# Substitutions in a nanobody against a Lactococcus phage replisome organizer domain

The target was a phage replisome organizer N-terminal domain-containing protein from Lactococcus.

Target sequence: MVEISWIKLSVNIFDDEKMKLIDEMPENDAIFRIWVYLLSLAGKTNDSGLVYLSNHIPYTDEMISALCNRPVSTVRLALKTFRDFGLIEIYDNNMIGISNWEKHQNIDGMV

Starting nanobody, numbered sequentially along the chain: QVQLQESGGGLVQAGGSLRLSCAASGNSLSVSAMGWYRQAPGKEREFVAAISRRGSAVYADSVKGRFTISRDNAKNTVYLQMNSLKPEDTAVYYCASLRYGYWGQGTQVTVSS

Predicted starting complex, target first:
Amino acid sequence: MVEISWIKLSVNIFDDEKMKLIDEMPENDAIFRIWVYLLSLAGKTNDSGLVYLSNHIPYTDEMISALCNRPVSTVRLALKTFRDFGLIEIYDNNMIGISNWEKHQNIDGMV
Amino acid sequence: QVQLQESGGGLVQAGGSLRLSCAASGNSLSVSAMGWYRQAPGKEREFVAAISRRGSAVYADSVKGRFTISRDNAKNTVYLQMNSLKPEDTAVYYCASLRYGYWGQGTQVTVSS
């Protein structure tokens, strides 16, 4: 597997309609930080936007809570928001995938 | 404290239209980001649309192009215009304040084939 050291981030990220809605939510700064953390994990996995540990083990909300040093309730709010807004998909096995990952990394960066 | 009251639900034939309203009362800060969710029998409540204080809107893929969320800040009211309705849109529709987590009581929308 080829490892990458960085990912694209659109310079227009704060003009995005989804990010503008997040700015009006409770804990908006924490939600945004968790978003960037998921993007970093997806980049490290380097598997079409999927976010998992070795052997394809999905991250749990408790793991993300520990890694981000945020309450699990905050992580659950963030994941629900990302799913509702179409920023991520959560598959039947609880695997998290960044929506439109290849499009964003090949053309315009993550937004 | 914020209270949200939905209205405008009803029975409509497939292909028809309805306009839902959500009147908010209380502190003006409670009408920042607002959303619509729906829950069909036996299913989990799902996201439909949301709108920011300034009018930025996001839609679930299942309703894009058919539903339009809008707001009238002078009236503290949020609207959901639902066009080209399908039987799959049958659900109780809930208005929500995304910042504070307040929910309305819900309004039933039934789309007959």
């Amino acid at each position: 597997m080829v490892e990458i050291s960085w990912i694209k981030l659109s310079v227009n990220i704060f003009d995005d309609e989804k990010m503008k809605l997040i700015d009006e939510m409770p804990e908006n700064d924490a939600i945004f930080r968790i978003w960037v953390y998921l993007l970093s994990l997806a980049g490290k996995t380097n598997d079409s936007g999927l976010v998992y540990l070795s052997n394809h083990i999905p991250y749990t909300d408790e793991m993300i809570s520990a890694l981000c040093n945020r309450p699990v309730s905050t992580v659950r709010l963030a994941l629900k928001t990302f799913r509702d807004f179409g920023l991520i998909e959560i598959y039947d096995n609880n695997m998290i995938g960044i929506s439109n990952w290849e499009k964003h990394q090949n053309i315009d960066g993550m937004v | 404290q914020v209270q949200l009251q939905e209205s405008g639900g009803g029975l409509v034939q497939a292909g028809g239209s309805l306009r839902l309203s959500c009147a908010a009362s209380g502190n003006s800060l409670s009408v920042s980001a607002m959303g619509w969710y729906r829950q069909a029998p036996g299913k989990e409540r799902e996201f439909v649309a949301a709108i920011s204080r300034r009018g930025s809107a996001v839609y679930a893929d299942s309703v894009k192009g058919r539903f339009t969320i809008s707001r009238d800040n002078a009236k503290n009211t949020v609207y959901l215009q639902m066009n080209s309705l399908k039987p799959e849109d049958t659900a109780v529709y809930y208005c929500a304040s995304l910042r504070y987590g307040y929910w309305g009581q819900g309004t039933q929308v039934t789309v007959s084939s």

All structures and effects described here were predicted by computation, and none was measured in the laboratory.

## Candidate 1: V58F+G101L

Introducing V58F+G101L into the starting nanobody gave a predicted gain in affinity. In CDR2, V58 had rested against the target's E17, K18, L21 and F85, whereas F58 concentrated on K18 and F85. An aromatic ring suits that pair, since it can lie against both another ring and the hydrocarbon stem of a lysine. In CDR3, G101 had made no lasting contact, but L101 reached the target's nonpolar P26 and L77.

Elsewhere, the nanobody's E44 formed a salt bridge with target R83, while its S52 drew back from target L21. Either substitution could have supplied the benefit. Both were kept, and this candidate became the template, the best design so far and the basis for further changes.

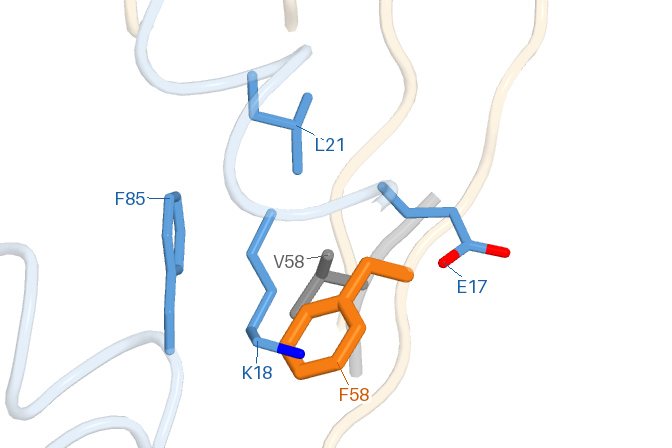
V58F beside target E17, K18, L21 and F85, with the old side chain in gray, the new one in orange and target residues in blue. Dashes in these pictures mark polar contacts in a single prediction; the text counts only contacts that most of the models share.

## Candidate 2: R53L+S56R+F58W

The predicted effect of R53L+S56R+F58W was strongly negative. In the template, R53 lay against target E24 and made a backbone hydrogen bond to it, S56 grazed target E17 and K20, and F58 covered target K18 and F85. The candidate could not be placed reliably on the target, so its contacts were unknown. Crowding by the larger arginine and tryptophan was one possible cause. The template was retained.

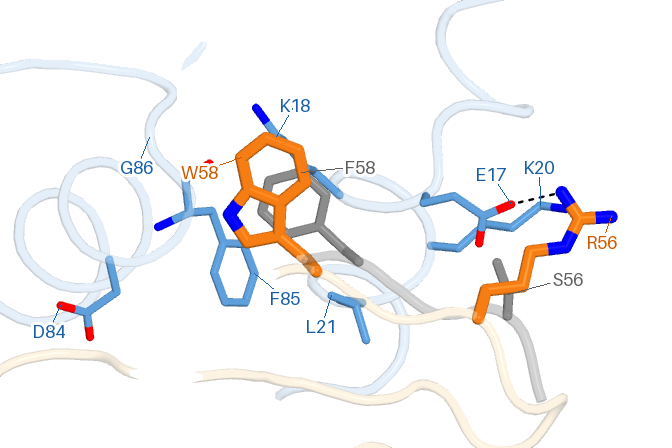
F58W and S56R, shown with target E17, K18, K20, L21, D84 and F85.

## Candidate 3: L98F

On its own, L98F was expected to reduce affinity. The CDR3 leucine had touched target L21, and the phenylalanine met target F85 instead. Giving up L21 may have cost more than the new aromatic contact returned, so L98 stayed.

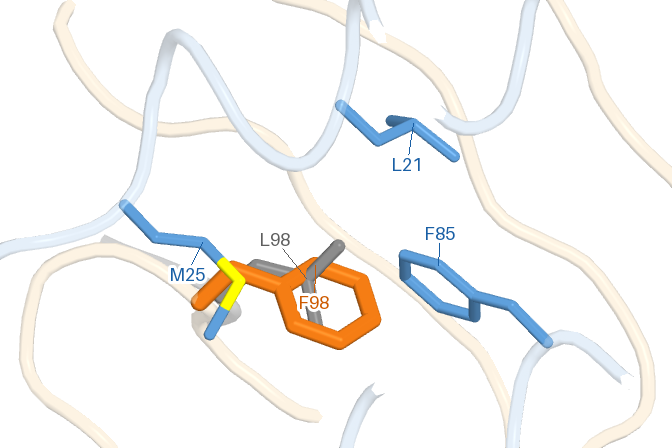
L98F near target L21, M25 and F85.

## Candidate 4: S52I+S56N+F58I

S52I+S56N+F58I produced a large predicted loss. I52 pressed against target L21 and E24, which serine had only brushed, and N56 remained as peripheral as S56. I58 contacted target K18, L21 and F85, while the nanobody's R53 lost its packing against target E24. The added nonpolar contacts did not explain the result, although a branched side chain may have fitted position 58 less well than a flat ring. None of these substitutions was kept.

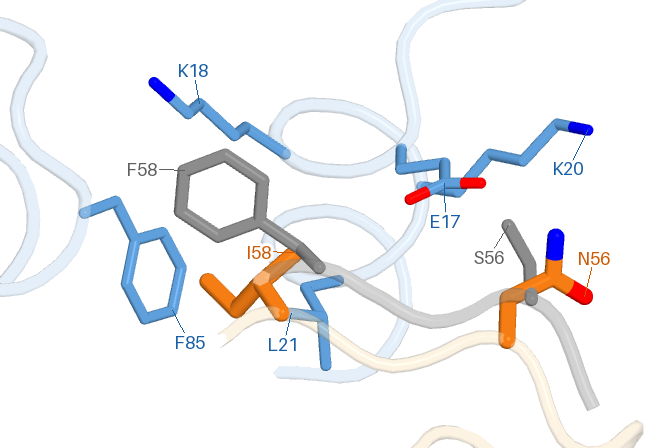
F58I and S56N with target E17, K18, K20, L21 and F85.

## Candidate 5: S52T

The single substitution S52T was expected to enhance affinity. Serine at this CDR2 position had hardly reached target L21 and E24, but threonine settled against target K20 and L21. It retains the hydroxyl and adds a methyl group, which probably filled a little space beside the leucine and the lysine stem. The gain came even though the nanobody's framework Y37 lost its hydrogen bond to target D84. T52 joined the template.

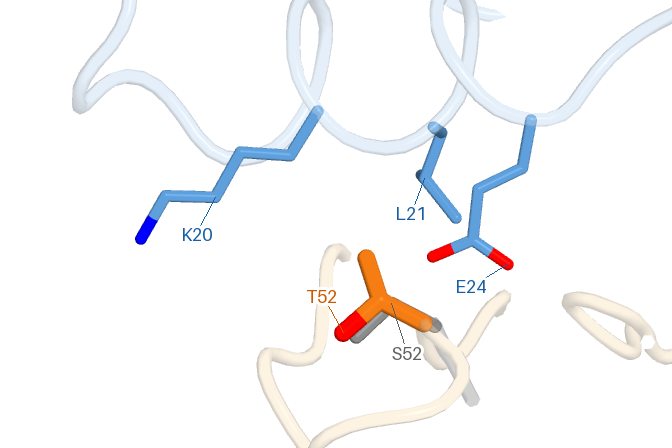
S52T next to target K20, L21 and E24.

## Candidate 6: F58N+R99N+L101R

For F58N+R99N+L101R, the predicted effect was sharply negative. N58 touched target K18 and L21 but no longer F85, and R101 made no stable contact where leucine had covered target P26 and L77. The salt bridge from nanobody E44 to target R83 also disappeared.

There were new contacts, including nanobody N99 with target P26, L98 with target L21 and M25, and Y100 with target K80. These apparently could not make up for placing polar groups at two hydrophobic sites, and the template stood.

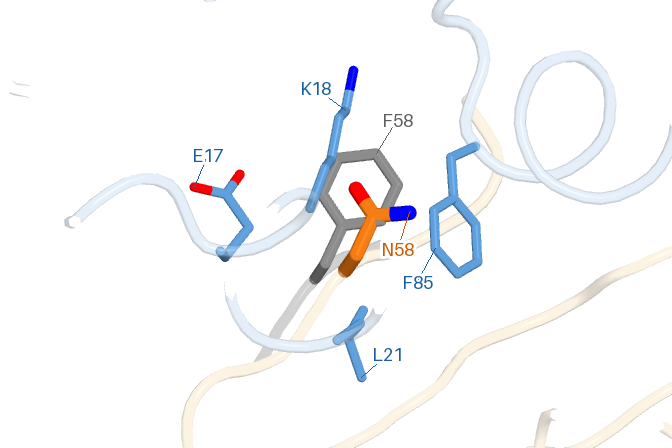
F58N among target E17, K18, L21 and F85.

## Candidate 7: S30G+R53K+R54D

A predicted gain followed from S30G+R53K+R54D. Position 30 in CDR1 stayed clear of the target. In CDR2, K53 preserved both the packing and the backbone hydrogen bond that arginine had made with target E24. R54 had lacked a consistent partner, whereas D54 came just within reach of target K20, so reversing the charge may have made the loop a better neighbor for that lysine.

The hydrogen bond from nanobody Y37 to target D84 returned, and L98 took over from F58 in touching target L21. No single substitution could be credited, and all three entered the template.

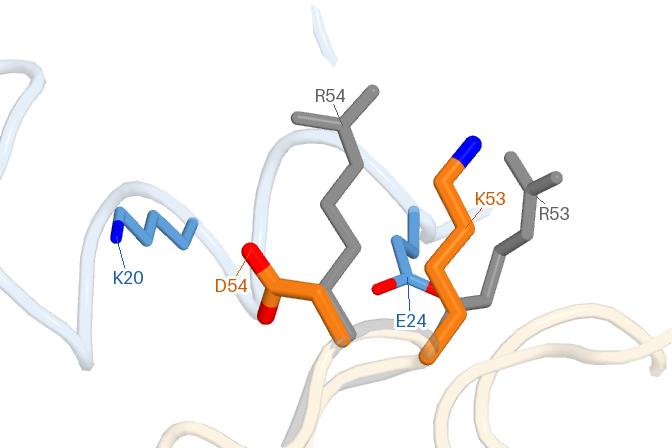
R53K and R54D alongside target K20 and E24.

## Candidate 8: L29N+R99Q

L29N+R99Q left predicted affinity essentially unchanged. Position 29 in CDR1 did not engage the target with either residue, and Q99, like R99, only skimmed the area around target E24 and P26. The nanobody's S32 and T52 gained contacts with target E24, while K53 lost its packing there and L98 left target L21. These shifts may have cancelled out, and the substitutions were not carried forward.

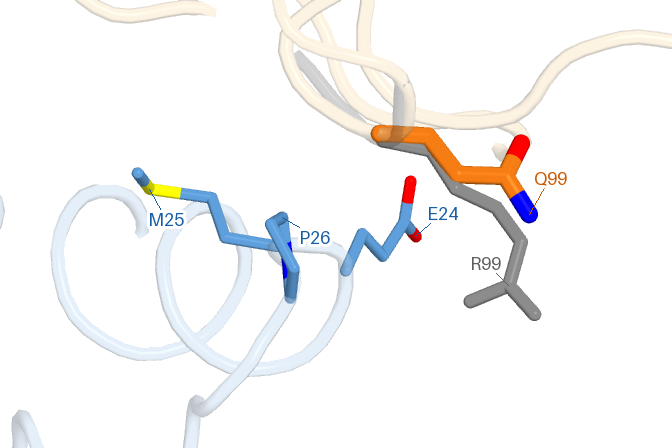
R99Q near target E24, M25 and P26.

## Candidate 9: K53H+F58M+R99F

The combination K53H+F58M+R99F was expected to reduce affinity. H53 kept the lysine's contacts and added a hydrogen bond to target E24, M58 added target L21 to the partners of F58, and F99 lay against target M25. However, the nanobody's D54 came close to the like-charged target E24, Y37 lost its bond to target D84, and L98 left target L21. Repulsion and these losses may have outweighed the additions. The template did not change.

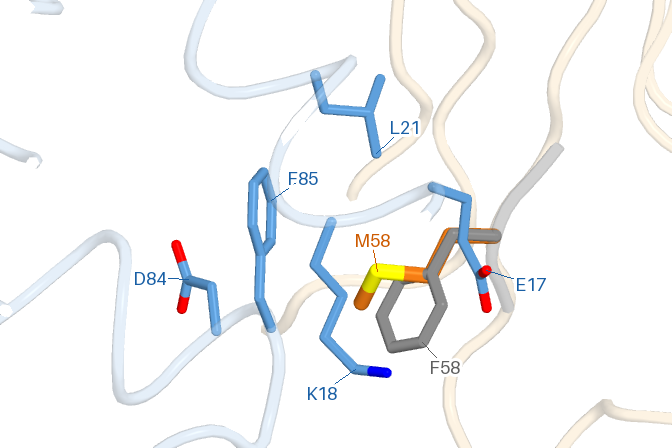
F58M with target E17, K18, L21, D84 and F85.

## Candidate 10: I51L+L101F

With I51L+L101F, the predicted loss was large. Position 51 in CDR2 remained marginal to target L21, while F101 kept target P26 and L77 and also reached M25. Nanobody D54 gained a salt bridge to target K20, R45 a backbone hydrogen bond to target K80, and F58 a contact with target L21, although the bond from Y37 to target D84 broke.

These contacts did not account for so large a decline. The ring may have been too bulky, or L51 may have disturbed the nanobody's own packing. Both substitutions were dropped.

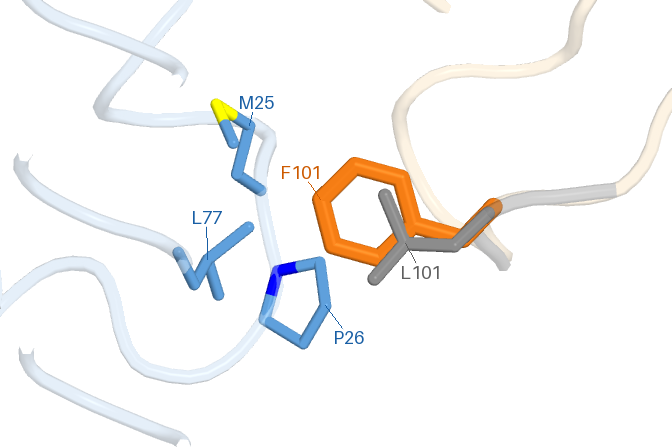
L101F beside target M25, P26 and L77.

## Candidate 11: M34F+A57H+R99Q

M34F+A57H+R99Q had a negative predicted effect. Neither M34 nor F34 engaged the target, H57 grazed target E17 as alanine had, and Q99 stayed at the margin. Nanobody L98 lost target L21, but that had also happened in the neutral candidate 8, which shared R99Q. Suspicion therefore fell on the added bulk at positions 34 and 57, though the contacts offered no clear cause. The template was kept.

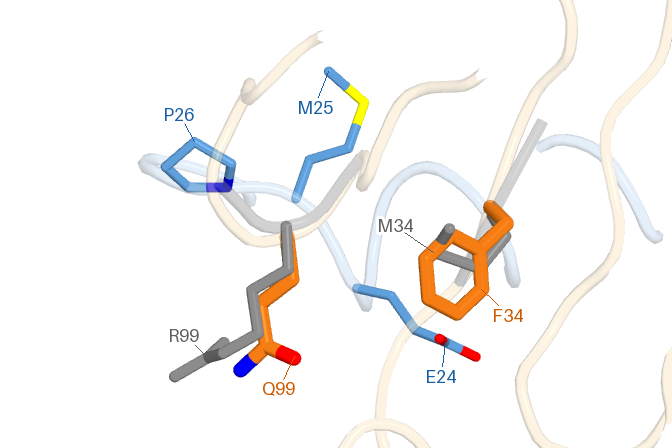
R99Q and M34F, with target E24, M25 and P26.

## Candidate 12: L98F

Applied to the current template, L98F had a roughly neutral predicted effect. This time F98 reached target F85 while holding on to L21. Nanobody A33 replaced A50 against target L21, Y37 leaned on target D84, and D54 formed a salt bridge with target K20. Retaining L21 may explain why the penalty seen in candidate 3 vanished, a reminder that a substitution depends on its surroundings. With no clear benefit, L98 remained.

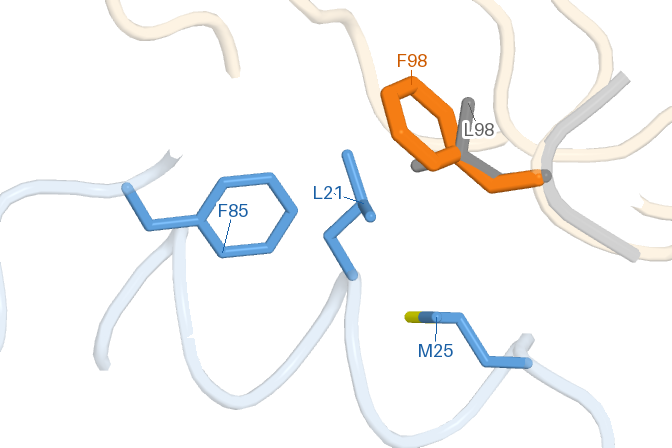
L98F shown with target L21, M25 and F85.

## Candidate 13: I51R+L98Q

I51R+L98Q was expected to reduce affinity greatly. In the template, L98 contacted target L21 and I51 lay at its fringe, but no dependable binding arrangement emerged for the candidate. Position 51 usually points into a nanobody's core, where arginine would be hard to accommodate, and glutamine is a poor partner for the target's leucine. Either could have been responsible, and neither was adopted.

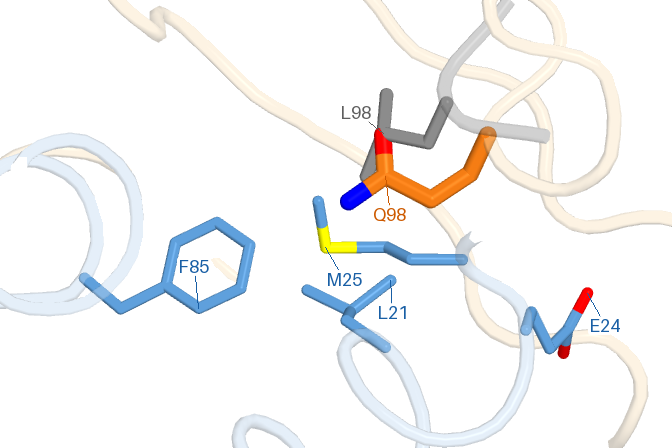
L98Q with target L21, E24, M25 and F85.

## Candidate 14: T52K+K53Y+F58Y

The predicted effect of T52K+K53Y+F58Y was heavily negative. K52 formed a salt bridge with target E24 but abandoned the threonine's partners, K20 and L21. Y53 lost the hold that lysine had on target E24. Y58 hydrogen-bonded to the backbone of target F85 instead of packing against that residue.

Nanobody R45 gained a backbone hydrogen bond to target K80, while Y37 and L98 lost target D84 and L21, respectively. The new polar interactions seemed a poor exchange for the close fit they displaced, and the template was unaltered.

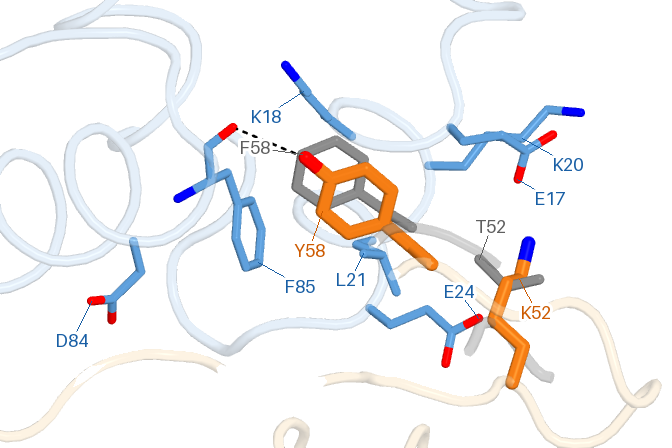
F58Y and T52K among target E17, K18, K20, L21, E24, D84 and F85.

## Candidate 15: A50P+T52I+F58Q

A steep predicted loss accompanied A50P+T52I+F58Q. P50 added target F85 to the alanine's contact with L21, and I52 added target E24 to the threonine's partners, but Q58 let go of target E17 and F85. The backbone hydrogen bonds from nanobody A33 and K53 to target E24 both disappeared, as did the bond from Y37 to target D84.

Proline or the bulkier isoleucine may have shifted the loops. New contacts from nanobody S32, D54 and S56 to target E24, K20 and E17, respectively, did not rescue the candidate, which was set aside.

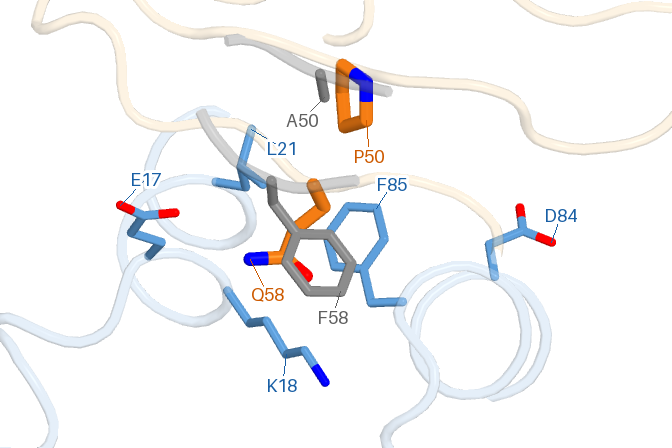
F58Q and A50P with target E17, K18, L21, D84 and F85.

## Candidate 16: A33H+T52S+L101W

A33H+T52S+L101W was expected to reduce affinity severely. The template's small A33 sat against target E24 and made a backbone hydrogen bond to it, T52 met target K20 and L21, and L101 covered target P26 and L77. The candidate's position on the target was too uncertain to read contacts from. Histidine and tryptophan may have overfilled their sites, and the template was retained.

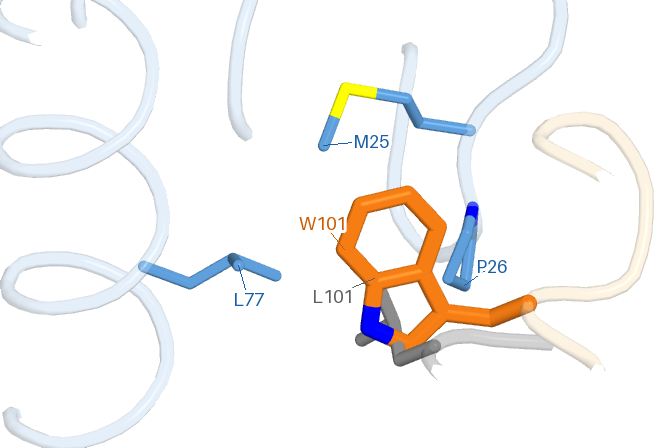
L101W near target M25, P26 and L77.

## Candidate 17: I51V+T52S+R99Q

The predicted effect of I51V+T52S+R99Q was negative. V51 and Q99 stayed peripheral, while S52 only brushed target K20 and L21, where threonine had fitted closely. Nanobody D54 gained a salt bridge to target K20, and Y37 lost its bond to target D84. The result agreed with the benefit of threonine in candidate 5, although I51V may also have contributed. These substitutions were discarded.

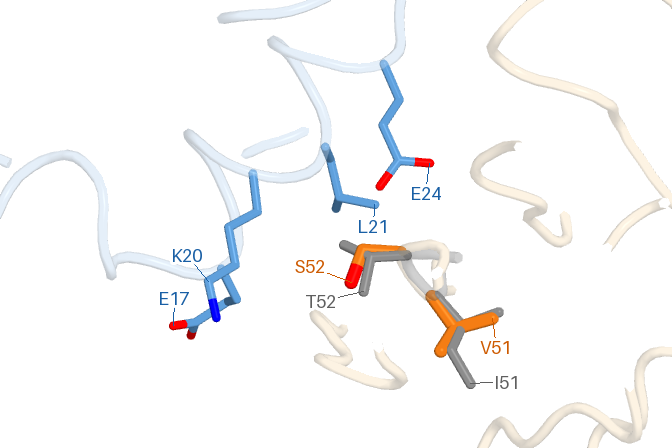
T52S and I51V beside target E17, K20, L21 and E24.

## The resulting design

Candidate 7 was the best overall, carrying S30G+S52T+R53K+R54D+V58F+G101L. It showed a large predicted gain over the starting nanobody, and its interface was modelled with confidence.

Final sequence: QVQLQESGGGLVQAGGSLRLSCAASGNSLGVSAMGWYRQAPGKEREFVAAITKDGSAFYADSVKGRFTISRDNAKNTVYLQMNSLKPEDTAVYYCASLRYLYWGQGTQVTVSS

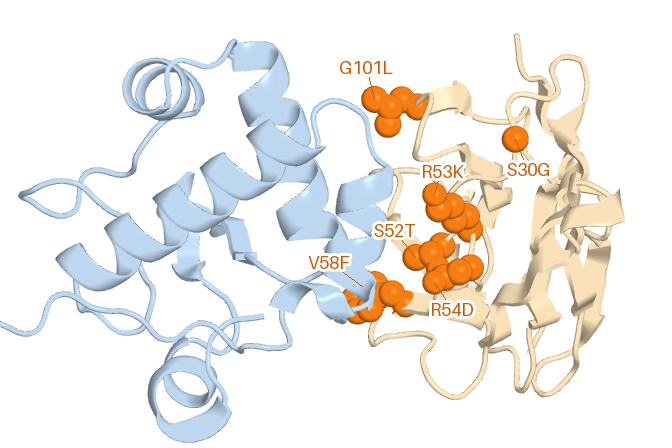
The final complex, with the target in pale blue, the nanobody in pale orange and side chains that differ from the start as orange spheres.

## What this target wanted from a binder

The predictions favored well-fitted nonpolar contacts around the target's helical residues L21 and F85. Nanobody A50, T52 and L98 gathered around L21, while F47 and F58 covered F85. Threonine at position 52 was the only gain traced to a single substitution. Phenylalanine appeared best at 58, and leucine at 101 suited target P26 and L77, although every replacement at those two positions came with other changes.

The favored polar contacts were backbone hydrogen bonds from nanobody A33 and K53 to target E24, and the less essential bond from Y37 to target D84. This pointed to a small residue at 33, lysine or arginine at 53, and possibly an acidic residue at 54 near target K20.

The predictions argued against charged or amide side chains at 58, 98 and 101, large rings at 33 and 101, and changes to I51, though all of this evidence came from combined substitutions. Extra contacts and salt bridges often appeared in poorer candidates, so preserving the fit around target L21, E24 and F85 was the better guide.